Q: The target is a 3D domain-containing protein from Brachionus: MNKLNLVLFFIISYLTSNDGLPRRKALVPENQYIGNKYLSDTDLDSLIHKYLEKKAKTKLIPFEATFYSKEEVKGHMPSSGVRGSTLKDALVGNGLLQVAVDPKVIPMFTRFNVKLWDGGESVKAIALDVGGSVNGKIIDIFVDKNSEAILLGRKKVMVELENK

The starting minibinder is: SKDEKEAQKIIDELIDTMLKIVDDGHPSSKDLDKLEDVTKRFHKRELEGKATKSQQKQFHKVLRAVVKILEIDQEFDRKNQ

The predicted pose of the binder on its target:
Amino acid sequence: MNKLNLVLFFIISYLTSNDGLPRRKALVPENQYIGNKYLSDTDLDSLIHKYLEKKAKTKLIPFEATFYSKEEVKGHMPSSGVRGSTLKDALVGNGLLQVAVDPKVIPMFTRFNVKLWDGGESVKAIALDVGGSVNGKIIDIFVDKNSEAILLGRKKVMVELENK
Amino acid sequence: SKDEKEAQKIIDELIDTMLKIVDDGHPSSKDLDKLEDVTKRFHKRELEGKATKSQQKQFHKVLRAVVKILEIDQEFDRKNQ
Repeated sequence: MNKLNLVLFFIISYLTSNDGLPRRKALVPENQYIGNKYLSDTDLDSLIHKYLEKKAKTKLIPFEATFYSKEEVKGHMPSSGVRGSTLKDALVGNGLLQVAVDPKVIPMFTRFNVKLWDGGESVKAIALDVGGSVNGKIIDIFVDKNSEAILLGRKKVMVELENK
Repeated sequence: SKDEKEAQKIIDELIDTMLKIVDDGHPSSKDLDKLEDVTKRFHKRELEGKATKSQQKQFHKVLRAVVKILEIDQEFDRKNQ
């Protein structure tokens, strides 16, 4: 069972156990404290609709991923002239993952998401590079070291593309 | 009060996570961990009487919207298998 399903089940179980407004005693005085952030029913409905629209435009496409290292490129800039983040940095939210693509499939500078395995973490990526072996539904993912690239090897991934 | 402010901080964290998921168009693994964390922390405060009834209503309302968002992803994954 993947993490999405486990967390969803957990949250639904919590909400079901509190079905309706539970009459839990509040030991603090009831005040109408309005925090810095508030979402009305209309705001929440709008956010749900916005999310539906994004998903309706999104394609999930199987790709094959290989990995190339900062050591391998020896300081050379990617073909775009813009340097992106390595996988390690992108996984912790530091920048967009640098990816080599076939520009006929994923246009240069396209922002997209990569799921490294089914039920796995999605990483924000950007098309910044090309390669002679990167044609069709193949991507090359930028990592720090040759040892990382070797360990990761080749794997099937899912690419999330927004259909314009 | 201090307890009211702490409970509201958890509500604010839930809202921030929801907004990030909507802006991203998908929930990351870290987003899912955060959703579980805020739910556990808020539930503990509920059991200890350290969240007002208004805060309980607010948290549950936002969390129900998050469930709808996650169900959209669940359906998306099912359709694209």

All structures here, and all verdicts on whether a mutation helps binding, are computed rather than measured.

What comes of L47→G and K53→A? Binder L47 rests on target R24, and the backbone of binder K53 hydrogen-bonds to target E30.

A: The variant ranks about the same, so the start remains the working design. Both new residues only graze the target, suggesting that the old contacts are dispensable.

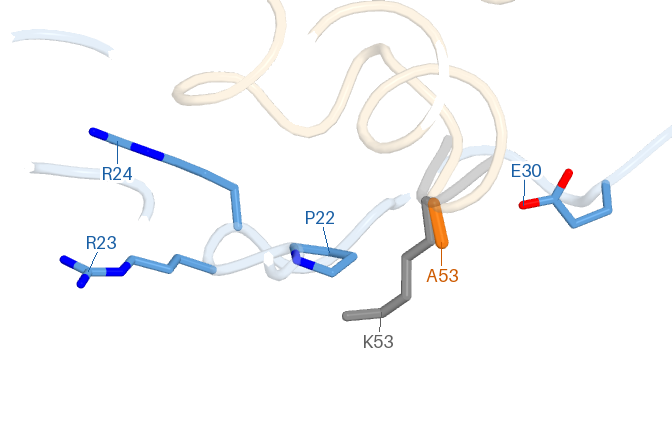
K53→A near target P22, R23, R24 and E30, with the old side chain gray, the new one orange and target residues blue. Only one of the repeated predictions is pictured each time, with dashes for its possible hydrogen bonds; only those that persist from model to model count as bonds in the text.

Q: And E4→V with K53→L? Binder E4 hydrogen-bonds to target N31 and touches Y33.

A: It is level by the score and is not kept. Valine lies against target V28 and Y33, while leucine keeps the backbone bond and reaches target A26. Nonpolar contact may offset the lost hydrogen bond.

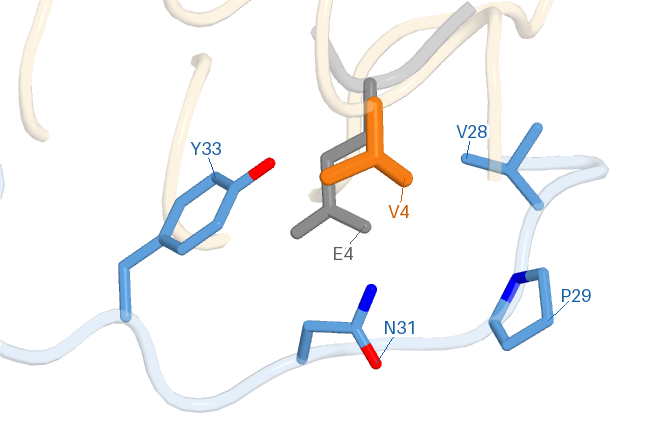
E4→V beside target V28, N31 and Y33.

Q: What about D3→H, T39→M, K61→H and I69→Y? In order, the old residues meet target V28, F10 and Y14, D41 and L44, and Y51.

A: That ranks worse. Binder H3 loses contact, and H61 trades a salt bridge to target D41 for a hydrogen bond. Binder M39 and Y69 touch more, but backbone bonds to target Y51 and L27 disappear elsewhere. No single mutation can be blamed.

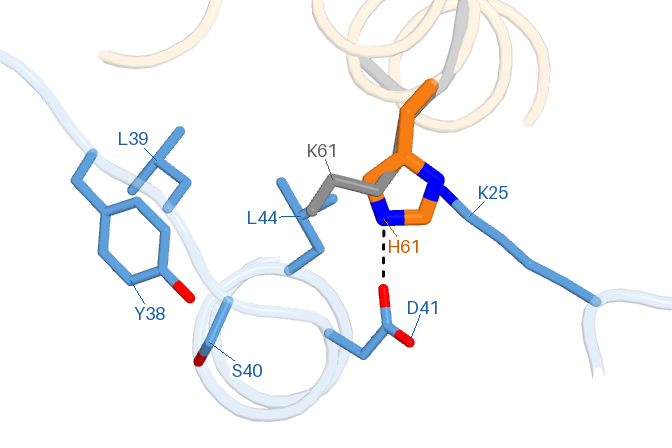
K61→H with target Y38, D41 and L44.

Q: Binder F59 leans on target Y14, and binder L70 on target L4 and L8. How do F59→S and L70→I fare?

A: The rank hardly moves. Serine lets go of the tyrosine while isoleucine covers the same leucines, so the ring at 59 seems optional.

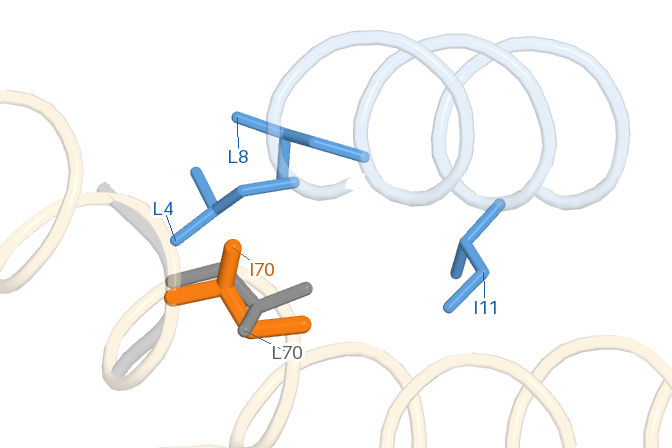
L70→I against target L4, L8 and I11.

Q: Take L19→F, L63→Y, D73→F and Q74→N. The leucines contact target L47 and the I11, Y14, L15 patch; the aspartate bonds to target Y51 and K55, the glutamine to N5.

A: This is far inferior by the score. No reliable complex is predicted, so new contacts cannot be read. Three added rings may overcrowd the interface.

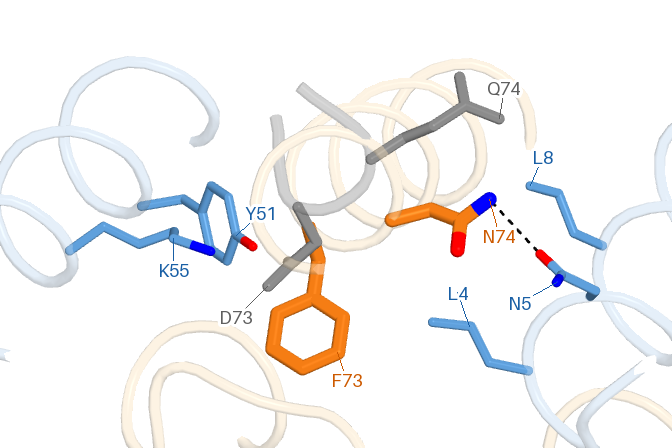
D73→F and Q74→N with target N5, Y51 and K55.

Q: What of L35→F and R64→E? Binder L35 skims target V7 and I11, and binder R64 lies on target L15.

A: They rank on a par with the start. Phenylalanine also only skims, and glutamate still lies on target L15, a contact that probably depends little on charge.

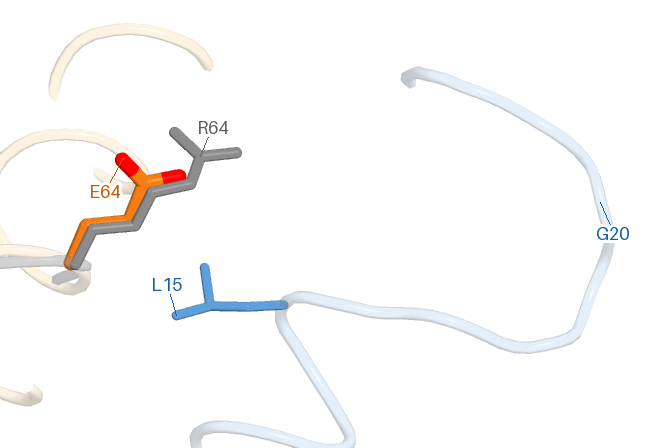
R64→E near target L15 and G20.

Q: Next come L32→E, D33→G, L47→I and L63→F. Binder L32 sits against target K3, L4 and V7, and binder D33 forms a salt bridge with that lysine.

A: The variant ranks worse. Glutamate keeps only target K3 and lands near the like-charged target E121, while the other three lose steady contact. Repulsion and lost packing along the target's first helix could both contribute.

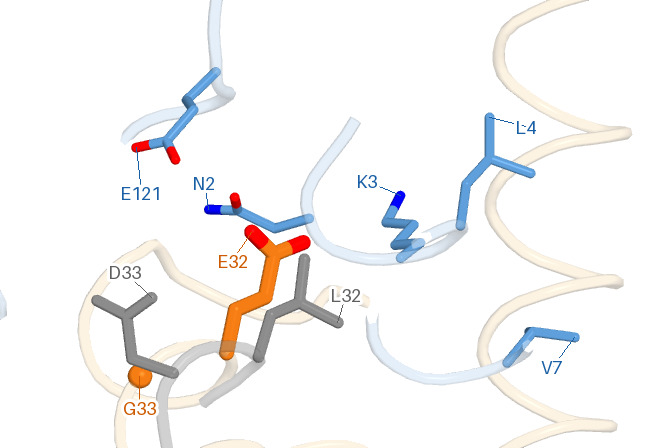
L32→E and D33→G with target K3, L4, V7 and E121.

Q: And L32→A with E36→K, K40→R and F59→E? Binder E36 and K40 both touch target F10.

A: The score puts it even with the start. Alanine retains target K3 and L4, both new basic residues touch target F10, and glutamate hydrogen-bonds to target Y14. Losing the leucine at 32 therefore seems insufficient to explain the previous drop.

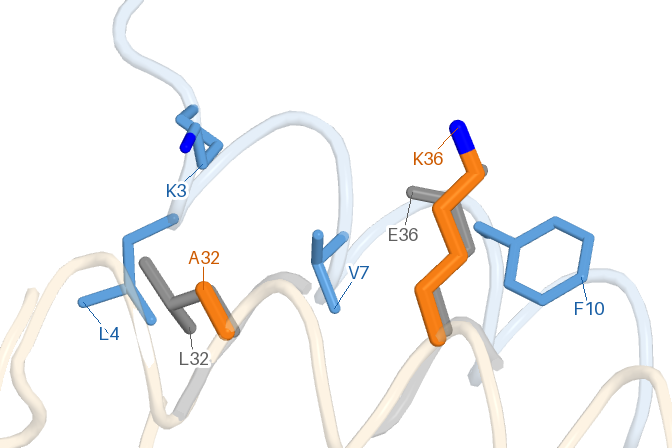
L32→A and E36→K beside target K3, L4, V7 and F10.

Q: How about Q56→G and F59→V, whose originals contact target R24 and Y14?

A: The ranking is essentially unchanged. Glycine makes no lasting contact and valine just brushes the tyrosine. A new salt bridge from binder E46 to target R23 may compensate.

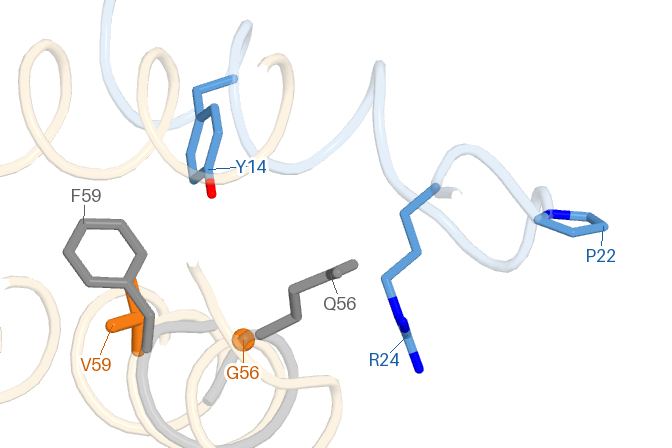
Q56→G and F59→V near target Y14, P22 and R24.

Q: Consider G25→R, L47→M, A51→F and F76→W. The glycine's backbone bonds to target Y51 and K55, the alanine grazes target A26, and the phenylalanine covers target K55, T58 and L60.

A: It ranks about equal, so the start stays. Arginine keeps the backbone bonds and pairs with target E162, though near the positive K54. Binder M47 and F51 make backbone bonds to target R24 and V28, and tryptophan extends to target K59 and E160. Losses along the binder's first helix may cancel these gains.

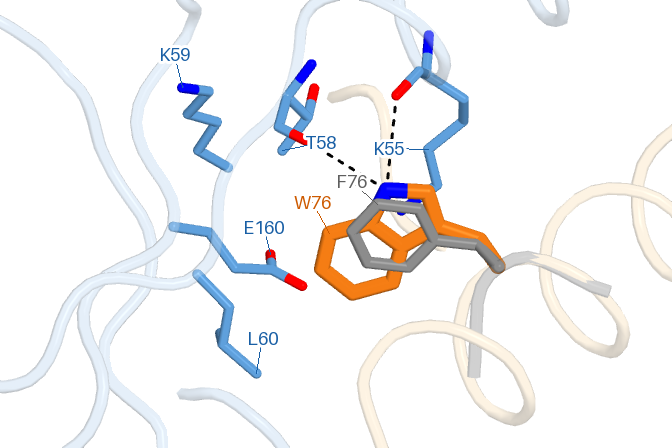
F76→W among target K55, T58, K59, L60 and E160.

Q: What do H26→F and S29→N do? The histidine, in a binder loop, touches target N113 and S122; the serine hydrogen-bonds to target K3 and touches E121.

A: This variant ranks better and becomes the working design. Phenylalanine keeps a backbone bond to target Y51 and spreads onto V123 and K124, while asparagine hydrogen-bonds to target E121. A nonpolar ring plausibly suits this strand surface, though either mutation could be responsible.

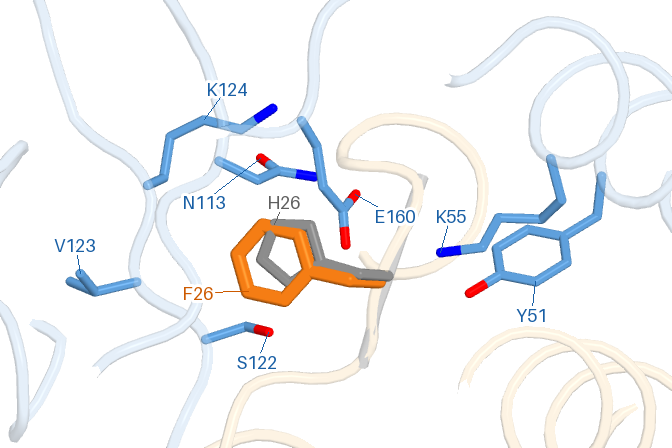
H26→F with target Y51, N113, S122, V123 and K124.

Q: From there, what about F26→S with K68→Y, where the lysine touches target I48?

A: It is inferior by the score. Tyrosine still meets target I48, but serine keeps only the backbone bond. The lost strand contacts are the likelier cause.

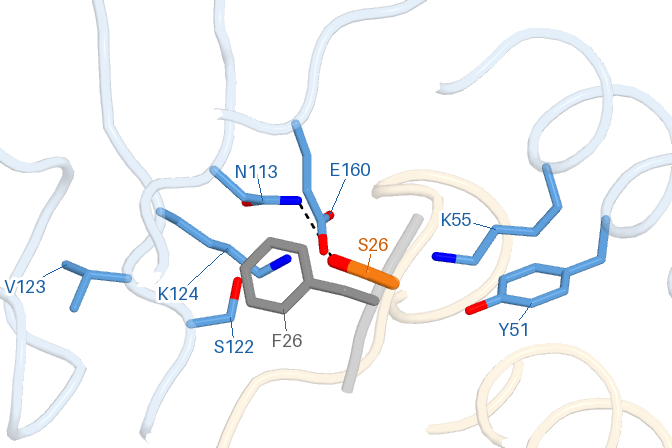
F26→S with target Y51, N113, S122, V123 and K124.

Q: And D73→P with F76→Y? Binder D73 bonds to target Y51 and K55, and binder F76 spans target K55, T58, L60 and E160.

A: The pair ranks much like the working design and is not adopted. Proline has no stable partner, and tyrosine moves to target M158. The contacts do not explain why so much loss costs so little.

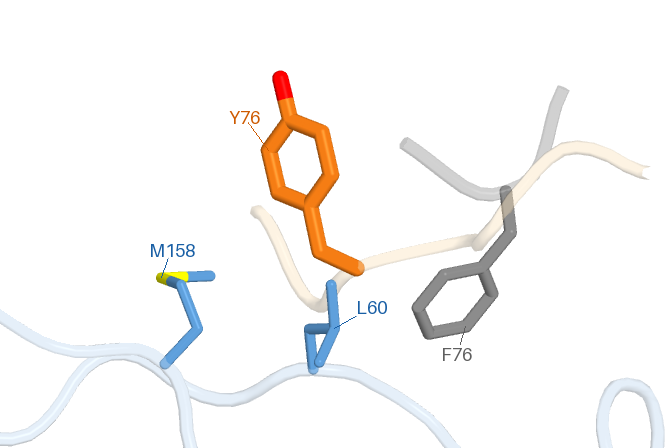
F76→Y near target L60 and M158, with the old binder overlaid on the new pose.

Q: Binder I21 rests on target Y51. What happens with I21→D and F26→N?

A: They rank worse. The binder shifts, aspartate pairs with target K55, and asparagine makes only glancing contact. Contacts with target K37 and L39 are also lost. Making both hydrophobic residues polar may unseat this region.

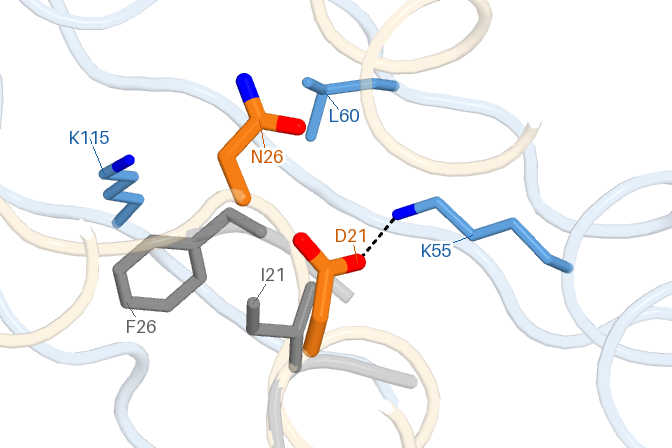
F26→N and I21→D near target K55, L60 and K115, with the old binder overlaid on the new pose.

Q: What of K30→E, E46→Q, A51→L and K53→E? The originals respectively touch target G93, hydrogen-bond to Y14, graze A26 and V28, and bond through the backbone to E30.

A: The variant is superior by the score, and all four join the working design. Binder E30 touches target V92 and G93, binder Q46 bonds to target Y14 and N18, and binder E53 forms a salt bridge with target R24. The leucine remains peripheral. The new polar pairings may explain the gain, but none is isolated.

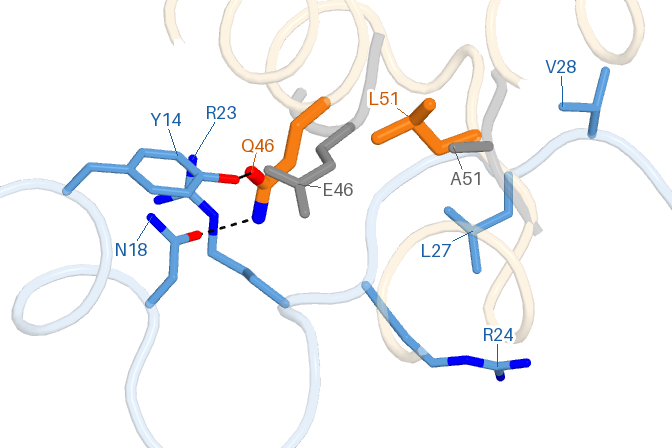
E46→Q and A51→L with target Y14, N18, L27 and V28.

Q: How do E4→Y, D16→K, L51→G and L70→I compare? Binder E4 bonds to target N31, and binder D16 pairs with target K37.

A: They leave the rank about where it is and are not kept. Tyrosine skims target Q32 and I34, lysine and glycine lose touch, and isoleucine holds target L4 and L8. Those polar links to the target's loop appear expendable.

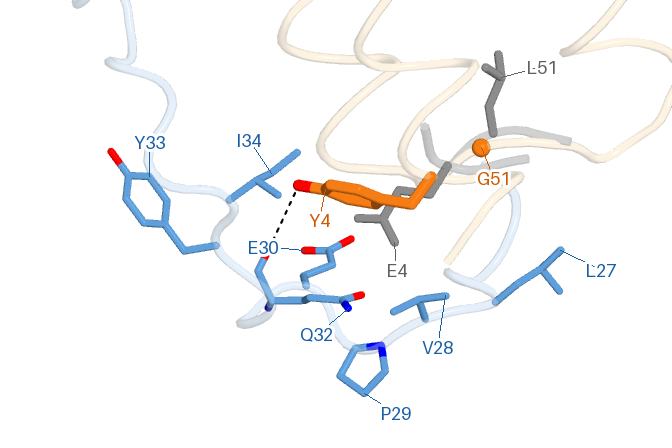
E4→Y and L51→G near target L27, V28, Q32 and I34.

Q: And M18→L with F76→A? The methionine contacts target L44 and L47, and the ring still lies across target K55, T58, L60 and E160.

A: That ranks far worse. Leucine keeps only target L47, and alanine reaches nothing. Since variants with tryptophan or tyrosine at 76 hold their rank, losing the ring is a plausible cause, though M18→L may share the blame.

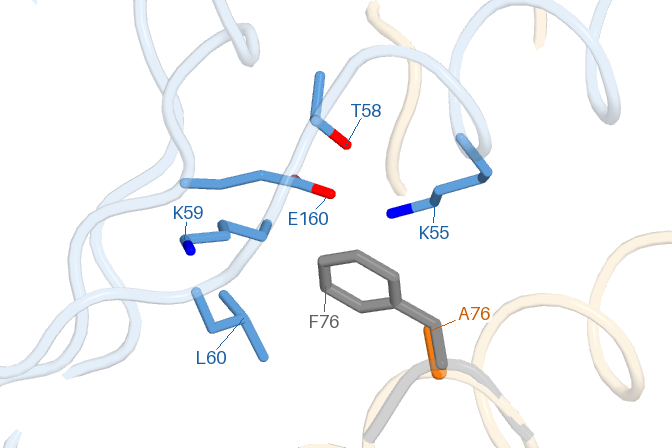
F76→A among target K55, T58, L60 and E160.

Q: Binder I69 meets target Y51, and binder E71 target L8. What about I69→M and E71→D?

A: By the score it is far inferior. Methionine still touches the tyrosine, while the shorter aspartate hardly reaches the leucine, and contacts with target F112 and G93 vanish elsewhere. These modest changes do not fully explain so large a drop.

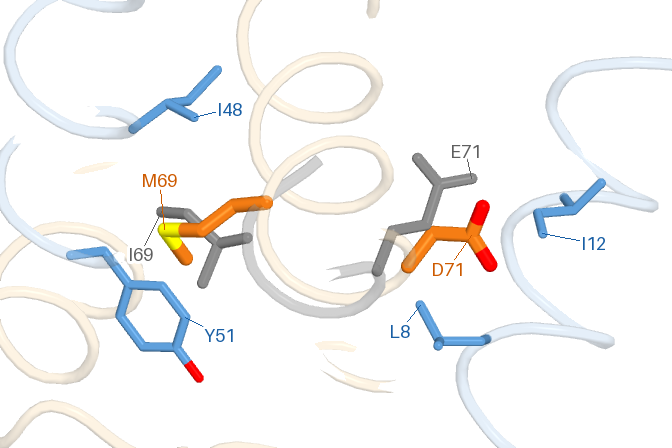
I69→M and E71→D with target L8, I12, I48 and Y51.

Q: Which design is best overall?

A: The one carrying H26→F, S29→N, K30→E, E46→Q, A51→L and K53→E, which ranks far better than the start and has a confidently predicted interface: SKDEKEAQKIIDELIDTMLKIVDDGFPSNEDLDKLEDVTKRFHKRQLEGKLTESQQKQFHKVLRAVVKILEIDQEFDRKNQ

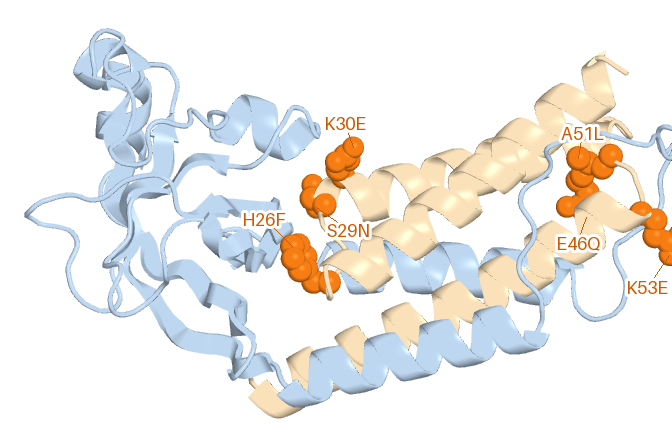
The final complex, with the target pale blue, the binder pale orange and the changed side chains as orange spheres.

Q: What does this target want from a binder?

A: The predictions favor nonpolar cover for two target helices: binder L63, V67 and L70 along target L4 to L15, and binder M18, I21, V22, I69 and I72 along target L44 to K55. They also favor phenylalanine at binder 26 against the target's strands and an aromatic ring at 76. The improved variants add polar partners, with binder N29, Q46 and E53 meeting target E121, N18 and R24 respectively. Binder positions 4 and 59 tolerate varied side chains.

The predictions disfavor variants with small polar residues at binder 26, rings at 63, larger residues at 69, glutamate at 32, aspartate at 21 or 71, or alanine at 76. Each comes alongside other mutations, so these cautions are inferences.